The target is 50S ribosomal protein L31e from an unclassified Candidatus Bathyarchaeota organism.

Target sequence: MSLVMVRIPKKIAKQWVLRHEKDGLDEYNISIFLKLQYELKNYELTPERLLLFTMHFQKRGGQPMRAKLWVRERKINDVVELILIRAHAEPL

Starting nanobody, numbered sequentially along the chain: EVQLQASGGGLVQAGGSLRLSCAASGRISSDSVMAWFRQAPGKEREFVTAIDWDEGITSYTDSVKGRFTISRDNAKNTVYLEMNSLKPEDTAVYYCATNVPTPILRVNDPKEYQYWGQGTQVTVSS

Here is the predicted structure of the unmutated complex.
């Protein structure tokens, strides 16, 4: 059993996440999406993994959006840390 | 169905440069990644670099950062790997690959990729 932790660096939160709040994005829905998709994925452990998540998001009545989220996976003992290192979003 | 053709390998002295190409036949999804992997004799296939097809966002393994550059030309359905400051430890067969779109991709895991090129040999002499 592994504890999954999500880390969103302050630079990405301030510059990218805040910019897309009008489109329905926030740190909470990124964290939930990353944890869910990670836990659903079946895989074996390897050190220093790079993950790419494709996430859709939309504010009610707004423009549907697609984000590509580059995430570094680190596993130390029974803790998995998911660190968002790059992100980009555009309209669907 | 996508078919990939890697080319541009060769023999080069340490410190030299090579440019690899990977031409795709067929449609590459805008949600797909094009990646380069390499396999040295006696070693497992390892991740080198990747570029997202739509936005051109790139990623590199640590050992090639600053020396290798991936780029793409969507009009030609081709990706390139420009390799500079080559070292003997870069000697390997280089493979290009792409994936079927998925909500989460383990970018550096060869098992995530469904379409592979034949590979092109790069040999760096000391």
């Amino acid at each position: 059993m592994s504890l999954v932790m999500v880390r969103i660096p302050k630079k990405i939160a301030k510059q990218w996440v805040l910019r897309h709040e009008k489109d329905g994005l926030d740190e909470y829905n990124i964290s939930i999406f990353l944890k869910l998709q990670y836990e659903l994925k079946n895989y074996e452990l390897t050190p220093e993994r790079l993950l790419l998540f494709t996430m859709h998001f939309q504010k009610r009545g707004g423009q549907p959006m697609r984000a590509k989220l580059w995430v570094r996976e680190r596993k130390i003992n029974d803790v998995v840390e998911l660190i968002l290192i790059r992100a980009h979003a555009e309209p669907l | 169905e996508v078919q990939l053709q890697a080319s541009g390998g060769g023999l080069v002295q340490a410190g030299g440069s090579l440019r690899l190409s990977c031409a795709a036949s067929g449609r590459i999804s805008s949600d797909s990644v094009m990646a380069w992997f390499r396999q040295a004799p006696g070693k497992e296939r390892e991740f080198v670099t990747a570029i997202d097809w739509d936005e051109g966002i790139t990623s590199y393994t640590d050992s090639v950062k600053g020396r290798f550059t991936i780029s793409r030309d969507n009009a030609k359905n081709t990706v390139y790997l420009e390799m500079n400051s080559l070292k003997p430890e870069d000697t390997a067969v280089y493979y290009c690959a792409t994936n079927v779109p998925t909500p989460i991709l383990r970018v550096n895991d060869p098992k995530e990729y469904q379409y592979w090129g034949q590979g092109t040999q790069v040999t760096v002499s000391s």

Every structure here, and every gain, loss or tie, is a computational estimate rather than a measurement.

Problem: How would you rate p.Glu55Asp with p.Leu105Pro as a modification to the binder?

Solution: Very harmful, by prediction, with no reliable pose. Glu55 in CDR2 hydrogen-bonds to target His88, while Leu105 in CDR3 pairs its backbone with target strand residue Leu52. Proline has no amide hydrogen to donate, so it may disrupt that pairing. The starting sequence remains our working design.

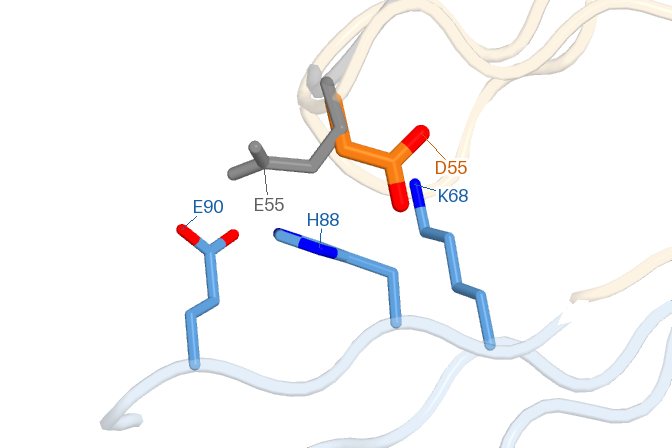
The p.Glu55Asp swap, laid onto the earlier pose near target Lys68, His88 and Glu90, with the old side chain gray, the new orange and target residues blue. Only one of the repeated predictions is pictured each time, with dashes for its possible hydrogen bonds; the text counts only contacts that most of the models share.

Problem: Is the variant with p.Leu105Phe and p.Arg106Phe predicted to bind more strongly?

Solution: No, it appears to bind far more weakly, and its placement is uncertain. Arg106 normally lies against target Lys41, Tyr43 and Leu51. Neighbouring rings might crowd the CDR3 pairing, but we cannot tell. Neither swap stays.

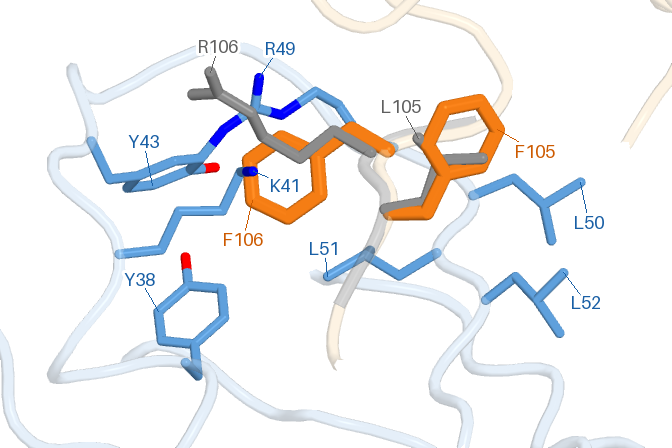
The p.Leu105Phe and p.Arg106Phe swaps near target Lys41, Tyr43 and Leu52.

Problem: Are p.Asp54Asn, p.Ser59Arg and p.Ile104Tyr together affinity-enhancing, affinity-reducing or affinity-neutral?

Solution: Strongly affinity-reducing, the prediction says, without a trustworthy pose. Asn54 gives up the charge that pairs with target Arg66, and Arg59 adds bulk beside target Trp70. Tyr104 must fit where isoleucine nestles among target Gln37, Tyr38, Lys41 and Phe53. Any could be responsible, and all are dropped.

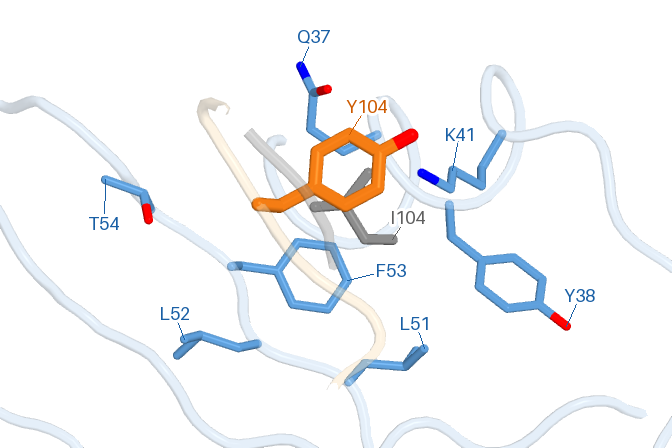
The p.Ile104Tyr swap, laid onto the earlier pose near target Gln37, Tyr38, Lys41 and Phe53.

Problem: Is p.Asp52Glu with p.Glu112Tyr a gain-of-affinity change?

Solution: No, computed affinity falls sharply and the model cannot settle on a complex. Binder Asp52 and Glu112 form salt bridges with target Lys68 and Lys41 respectively. Lengthening one acid and removing the other may disturb both anchors, so we keep the originals.

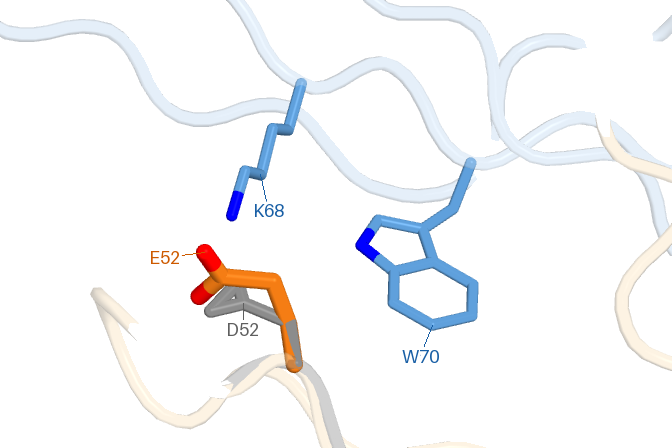
The p.Asp52Glu swap, laid onto the earlier pose near target Lys68 and Trp70.

Problem: Can you tell me how binding shifts, if at all, with p.Pro103Gly and p.Arg106Phe?

Solution: Predicted binding shifts far downward, again without a dependable pose. Pro103 rests on target Gln37 and makes a backbone hydrogen bond with target Thr54. Glycine could loosen this stretch of CDR3, though Phe106 may also contribute. Both are discarded.

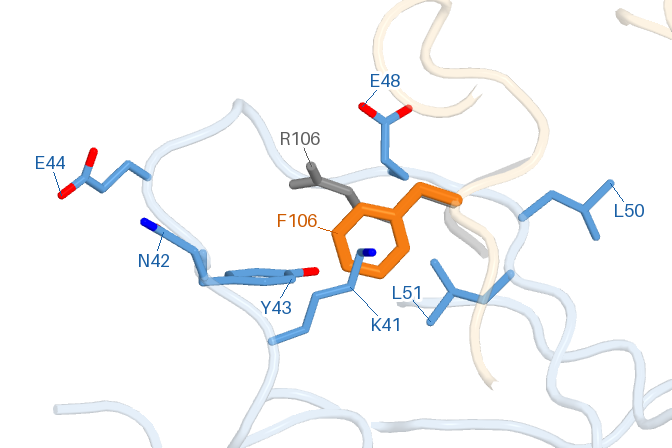
The p.Arg106Phe swap near target Lys41, Tyr43 and Leu51.

Problem: How would you rate p.Glu55Asp with p.Asn108Asp?

Solution: Beneficial, most likely, in the model. Asp55 loses the hydrogen bond to target His88 but still touches it, and no longer crowds the like charge of target Glu90. In CDR3, Asp108 trades a hydrogen bond to the backbone of target Glu48 for a salt bridge with target Arg49. Better charge matching plausibly explains the gain, and both swaps enter the working design.

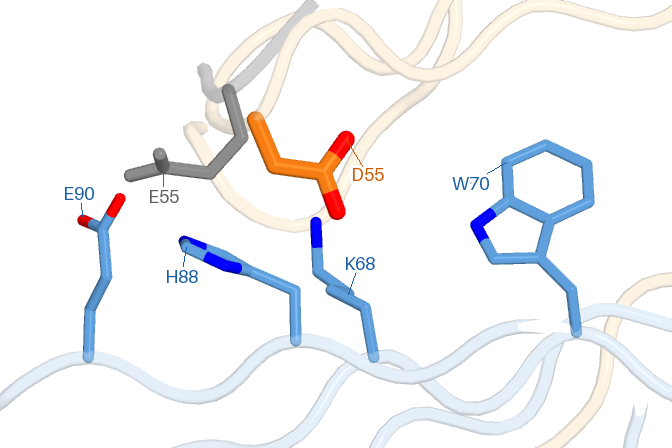
The p.Glu55Asp swap near target His88 and Glu90.

Problem: Is the variant with p.Val33His, p.Asp55Leu and p.Ile57Met predicted to bind more strongly?

Solution: No, it appears much weaker, and no credible pose emerges. Val33 in CDR1 only grazes target Leu52, Asp55 meets target His88, and Ile57 lies on target Trp70 and Arg86. Losing an acid near basic residues might hurt, but the cause is unresolved. We keep none.

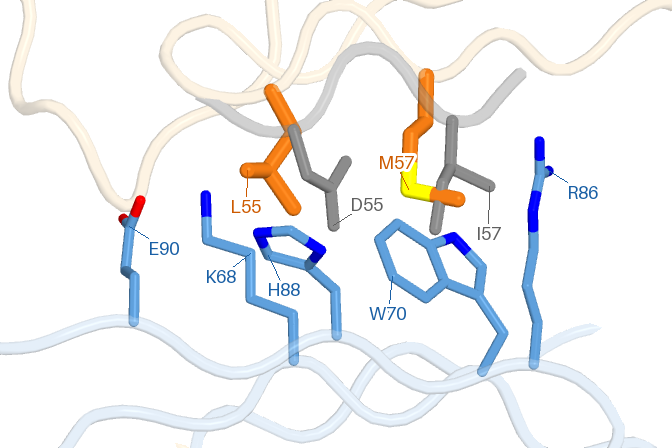
The p.Asp55Leu and p.Ile57Met swaps near target Trp70, Arg86 and His88.

Problem: Which category fits p.Arg106Phe with p.Asp108Asn: affinity-enhancing, affinity-reducing or affinity-neutral?

Solution: Affinity-reducing, as computed. Phe106 keeps arginine's packing partners but loses its hydrogen bond to the backbone of target Asn42. Asn108 bonds to the backbone of target Leu50 and forfeits the Arg49 salt bridge. Those losses seem to outweigh removing a positive charge near Arg49, so the working design stands.

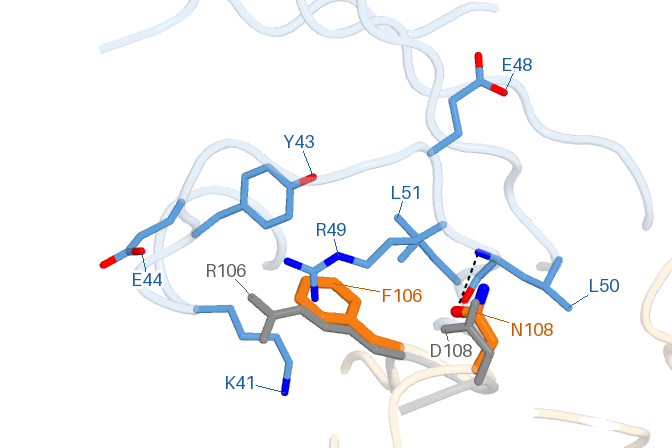
The p.Arg106Phe and p.Asp108Asn swaps near target Lys41, Arg49 and Leu50.

Problem: Does p.Ile57Tyr with p.Pro103Thr give a gain of affinity?

Solution: No, predicted affinity is about unchanged. Tyr57 covers target Trp70 and Arg86 as isoleucine does. Thr103 preserves the backbone bond to target Thr54 and also reaches target Phe33. Both positions evidently allow some variety, but the extra contact brings no clear advantage, and neither swap is adopted.

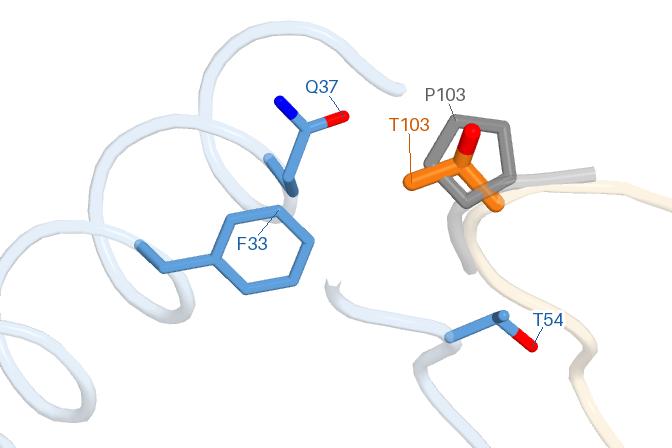
The p.Pro103Thr swap near target Phe33, Gln37 and Thr54.

Problem: How does binding shift, if at all, with p.Ser59Phe and p.Arg106Lys?

Solution: It shifts steeply downward in the prediction. Phe59 presses on target Leu50, Trp70 and Ile85, where serine makes little contact. Lys106 keeps a positive charge beside target Lys41 while losing contact with Tyr43 and the bond to Asn42. The ring may be too bulky or the lysine a poorer fit. Both are set aside.

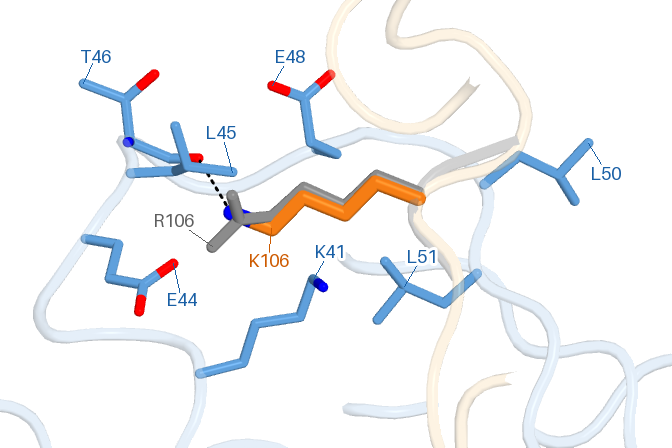
The p.Arg106Lys swap near target Lys41, Glu48 and Leu51.

Problem: How would you rate p.Asp31Ser with p.Ile104Leu?

Solution: Highly beneficial, by prediction. Ser31 in CDR1 surrenders a salt bridge with target Arg66 and only brushes the surface. Leu104 exchanges contact with target Tyr38 for Leu51, while retaining Gln37, Phe53 and the backbone bond to Lys41. Leucine's branching may better suit this groove between helix and strand, though the credit belongs to the pair. Both join the working design.

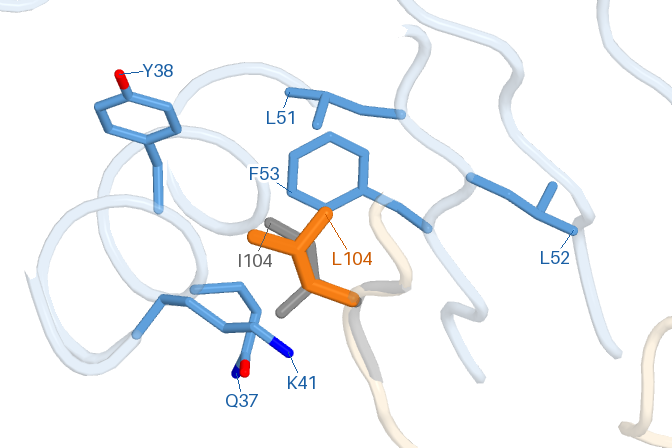
The p.Ile104Leu swap near target Gln37, Lys41, Leu51 and Phe53.

Problem: Is the variant with p.Ser31Asp and p.Ile57Gly predicted to bind more strongly?

Solution: No, it appears far weaker. Asp31 restores the salt bridge to target Arg66, but Gly57 gives up most of the packing on target Trp70 and Arg86. Binder Asp55 also loses touch with target Lys68. A recovered salt bridge is no guarantee of improvement, and we take neither swap.

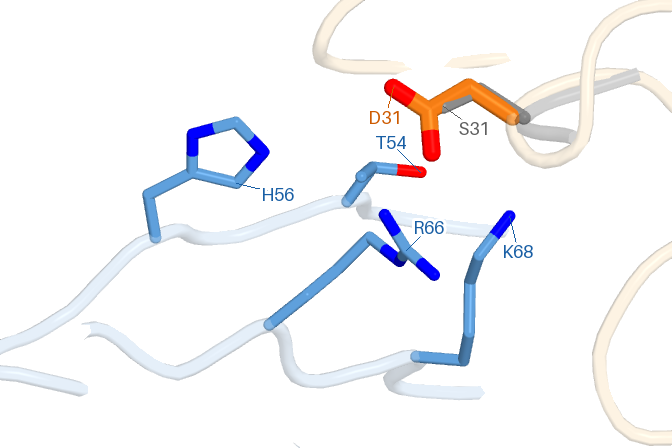
The p.Ser31Asp swap near target Arg66 and Lys68.

Problem: Are p.Ile57Gly, p.Arg106Leu and p.Glu112Asp together affinity-enhancing, affinity-reducing or affinity-neutral?

Solution: Affinity-enhancing, according to the model. Gly57 again sheds packing. Leu106 lies against target Lys41 and Tyr43 without arginine's repelling charge, and the shorter Asp112 keeps the Lys41 salt bridge. Binder Val107 and Asp108 gain contact with target Leu51 and Leu50, suggesting that CDR3 seats more closely. All three swaps go into the working design.

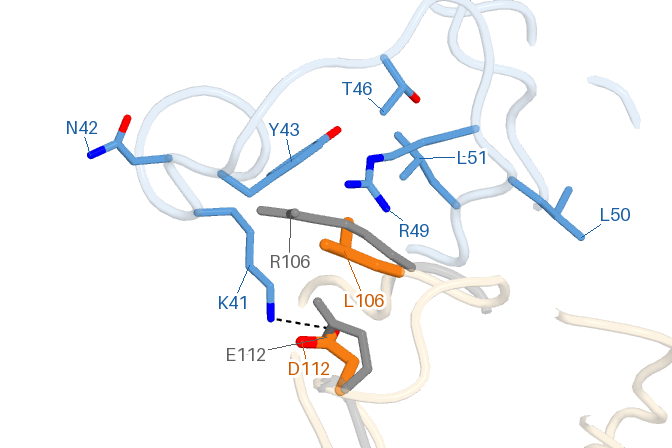
The p.Arg106Leu and p.Glu112Asp swaps near target Lys41, Tyr43 and Arg49.

Problem: Is p.Asp52Leu with p.Asp112Trp a gain-of-affinity change?

Solution: No, expected affinity drops heavily and the pose becomes unreliable. Hydrophobic side chains cannot replace the salt bridges to target Lys68 and Lys41. As in round four, both sites change together, so we cannot say which matters more. The aspartates stay.

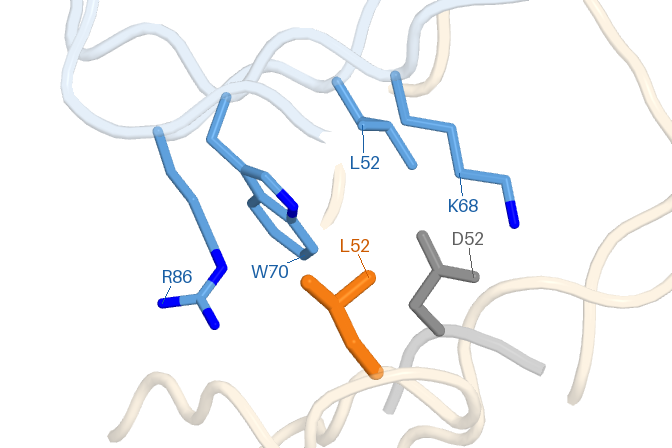
The p.Asp52Leu swap near target Lys68 and Trp70.

Problem: Can you tell me how binding shifts with p.Thr102Phe, p.Val107Leu and p.Asp108Thr?

Solution: Modelled binding shifts far downward, with no convincing pose. Thr102 hardly meets the target, whereas Val107 pairs its backbone with target Leu50 and sits among Leu50, Leu51, Leu52 and Trp70. Larger side chains may not fit, and Thr108 lacks the charge for target Arg49. None is retained.

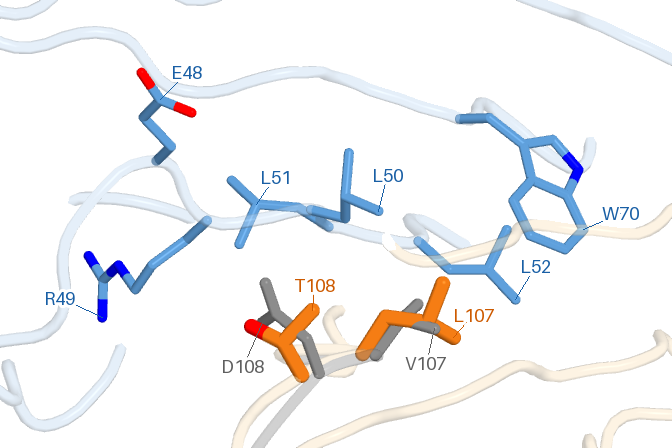
The p.Val107Leu and p.Asp108Thr swaps near target Arg49, Leu50 and Trp70.

Problem: How would you rate p.Gly57Gln with p.Val107Phe?

Solution: Very harmful, most likely, as computed. Gln57 recovers packing on target Trp70 and hydrogen-bonds to Arg86. Phe107, however, loses the backbone pairing with target Leu50 and the contact with Leu51, and binder Asp108 loses its own bond to Leu50. The ring plausibly pries CDR3 off the strand. The working design is unchanged.

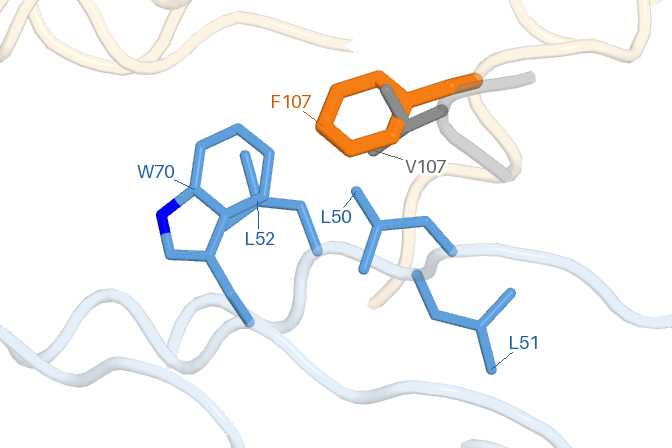
The p.Val107Phe swap near target Leu50, Leu51, Leu52 and Trp70.

Problem: Is the variant with p.Leu104Phe and p.Leu106Ile predicted to bind more strongly?

Solution: No, it appears far weaker. Phe104 adds contacts with target Tyr38 and Tyr43, and Ile106 with target Leu45, Arg49 and Leu51, so packing alone does not explain the result. One clue is that position 104 loses its backbone bond to target Lys41, perhaps because the ring displaces the loop. Both leucines stay.

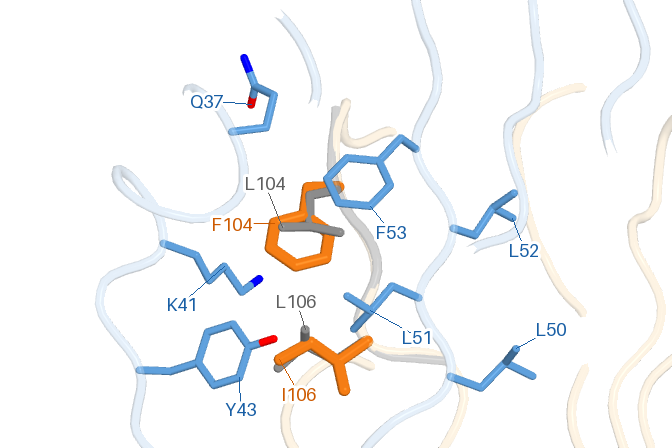
The p.Leu104Phe and p.Leu106Ile swaps near target Lys41, Tyr43, Leu51 and Phe53.

Problem: Which category fits p.Leu106Arg with p.Asp112Glu: affinity-enhancing, affinity-reducing or affinity-neutral?

Solution: Strongly affinity-reducing, by prediction. Arg106 regains its bond to target Asn42, and Glu112 still pairs with target Lys41, but binder Val107 lets go of target Leu51 and Asp108 of Leu50. Since Gly57 is present throughout this comparison, the gain in round thirteen probably comes from the 106 and 112 pair, which we keep.

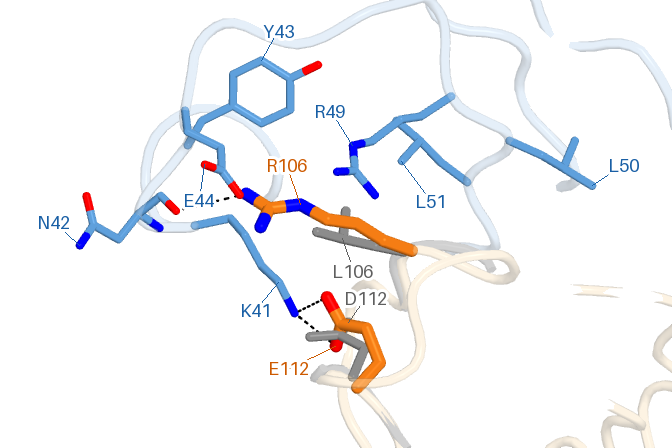
The p.Leu106Arg and p.Asp112Glu swaps near target Lys41, Asn42 and Arg49.

The best design overall comes from round thirteen and carries p.Asp31Ser, p.Glu55Asp, p.Ile57Gly, p.Ile104Leu, p.Arg106Leu, p.Asn108Asp and p.Glu112Asp. It is predicted to bind far better than the starting nanobody, with a confidently modelled interface.

Final sequence: EVQLQASGGGLVQAGGSLRLSCAASGRISSSSVMAWFRQAPGKEREFVTAIDWDDGGTSYTDSVKGRFTISRDNAKNTVYLEMNSLKPEDTAVYYCATNVPTPLLLVDDPKDYQYWGQGTQVTVSS

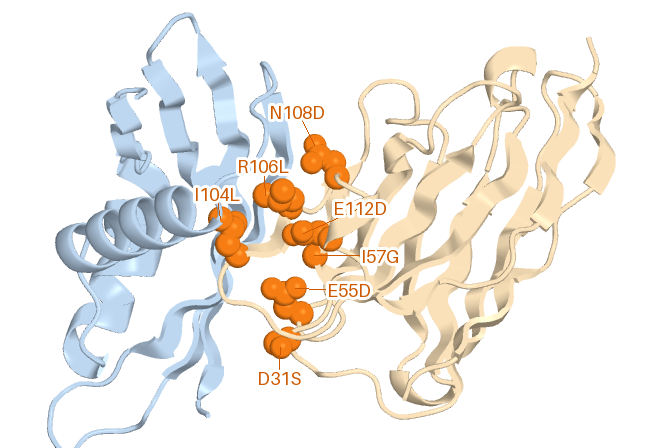
The whole final complex, with the target pale blue, the binder pale orange and side chains that differ from the start as orange spheres.

So what does this target want? The predictions favor a CDR3 whose backbone at 103, 105 and 107 pairs with target Thr54, Leu52 and Leu50. They favor modest hydrophobic side chains along that stretch: Leu104 between helix and strand, Leu106 against target Lys41 and Tyr43, and a compact Val107 beside target Trp70. Around this core they favor short acids, with binder Asp52 and Asp54 meeting target Lys68, Asp55 meeting Arg86, Asp108 and Asp109 meeting Arg49, and Asp112 meeting Lys41. Position 57 seems more forgiving, and position 31 can do without its salt bridge.

Although the swaps never come singly, the predictions argue against proline at 105, aromatic rings from 104 to 107, positive charge at 106, and removing the acids at 52, 108 and 112. They favor keeping the backbone hydrogen bonds intact over adding side-chain contacts.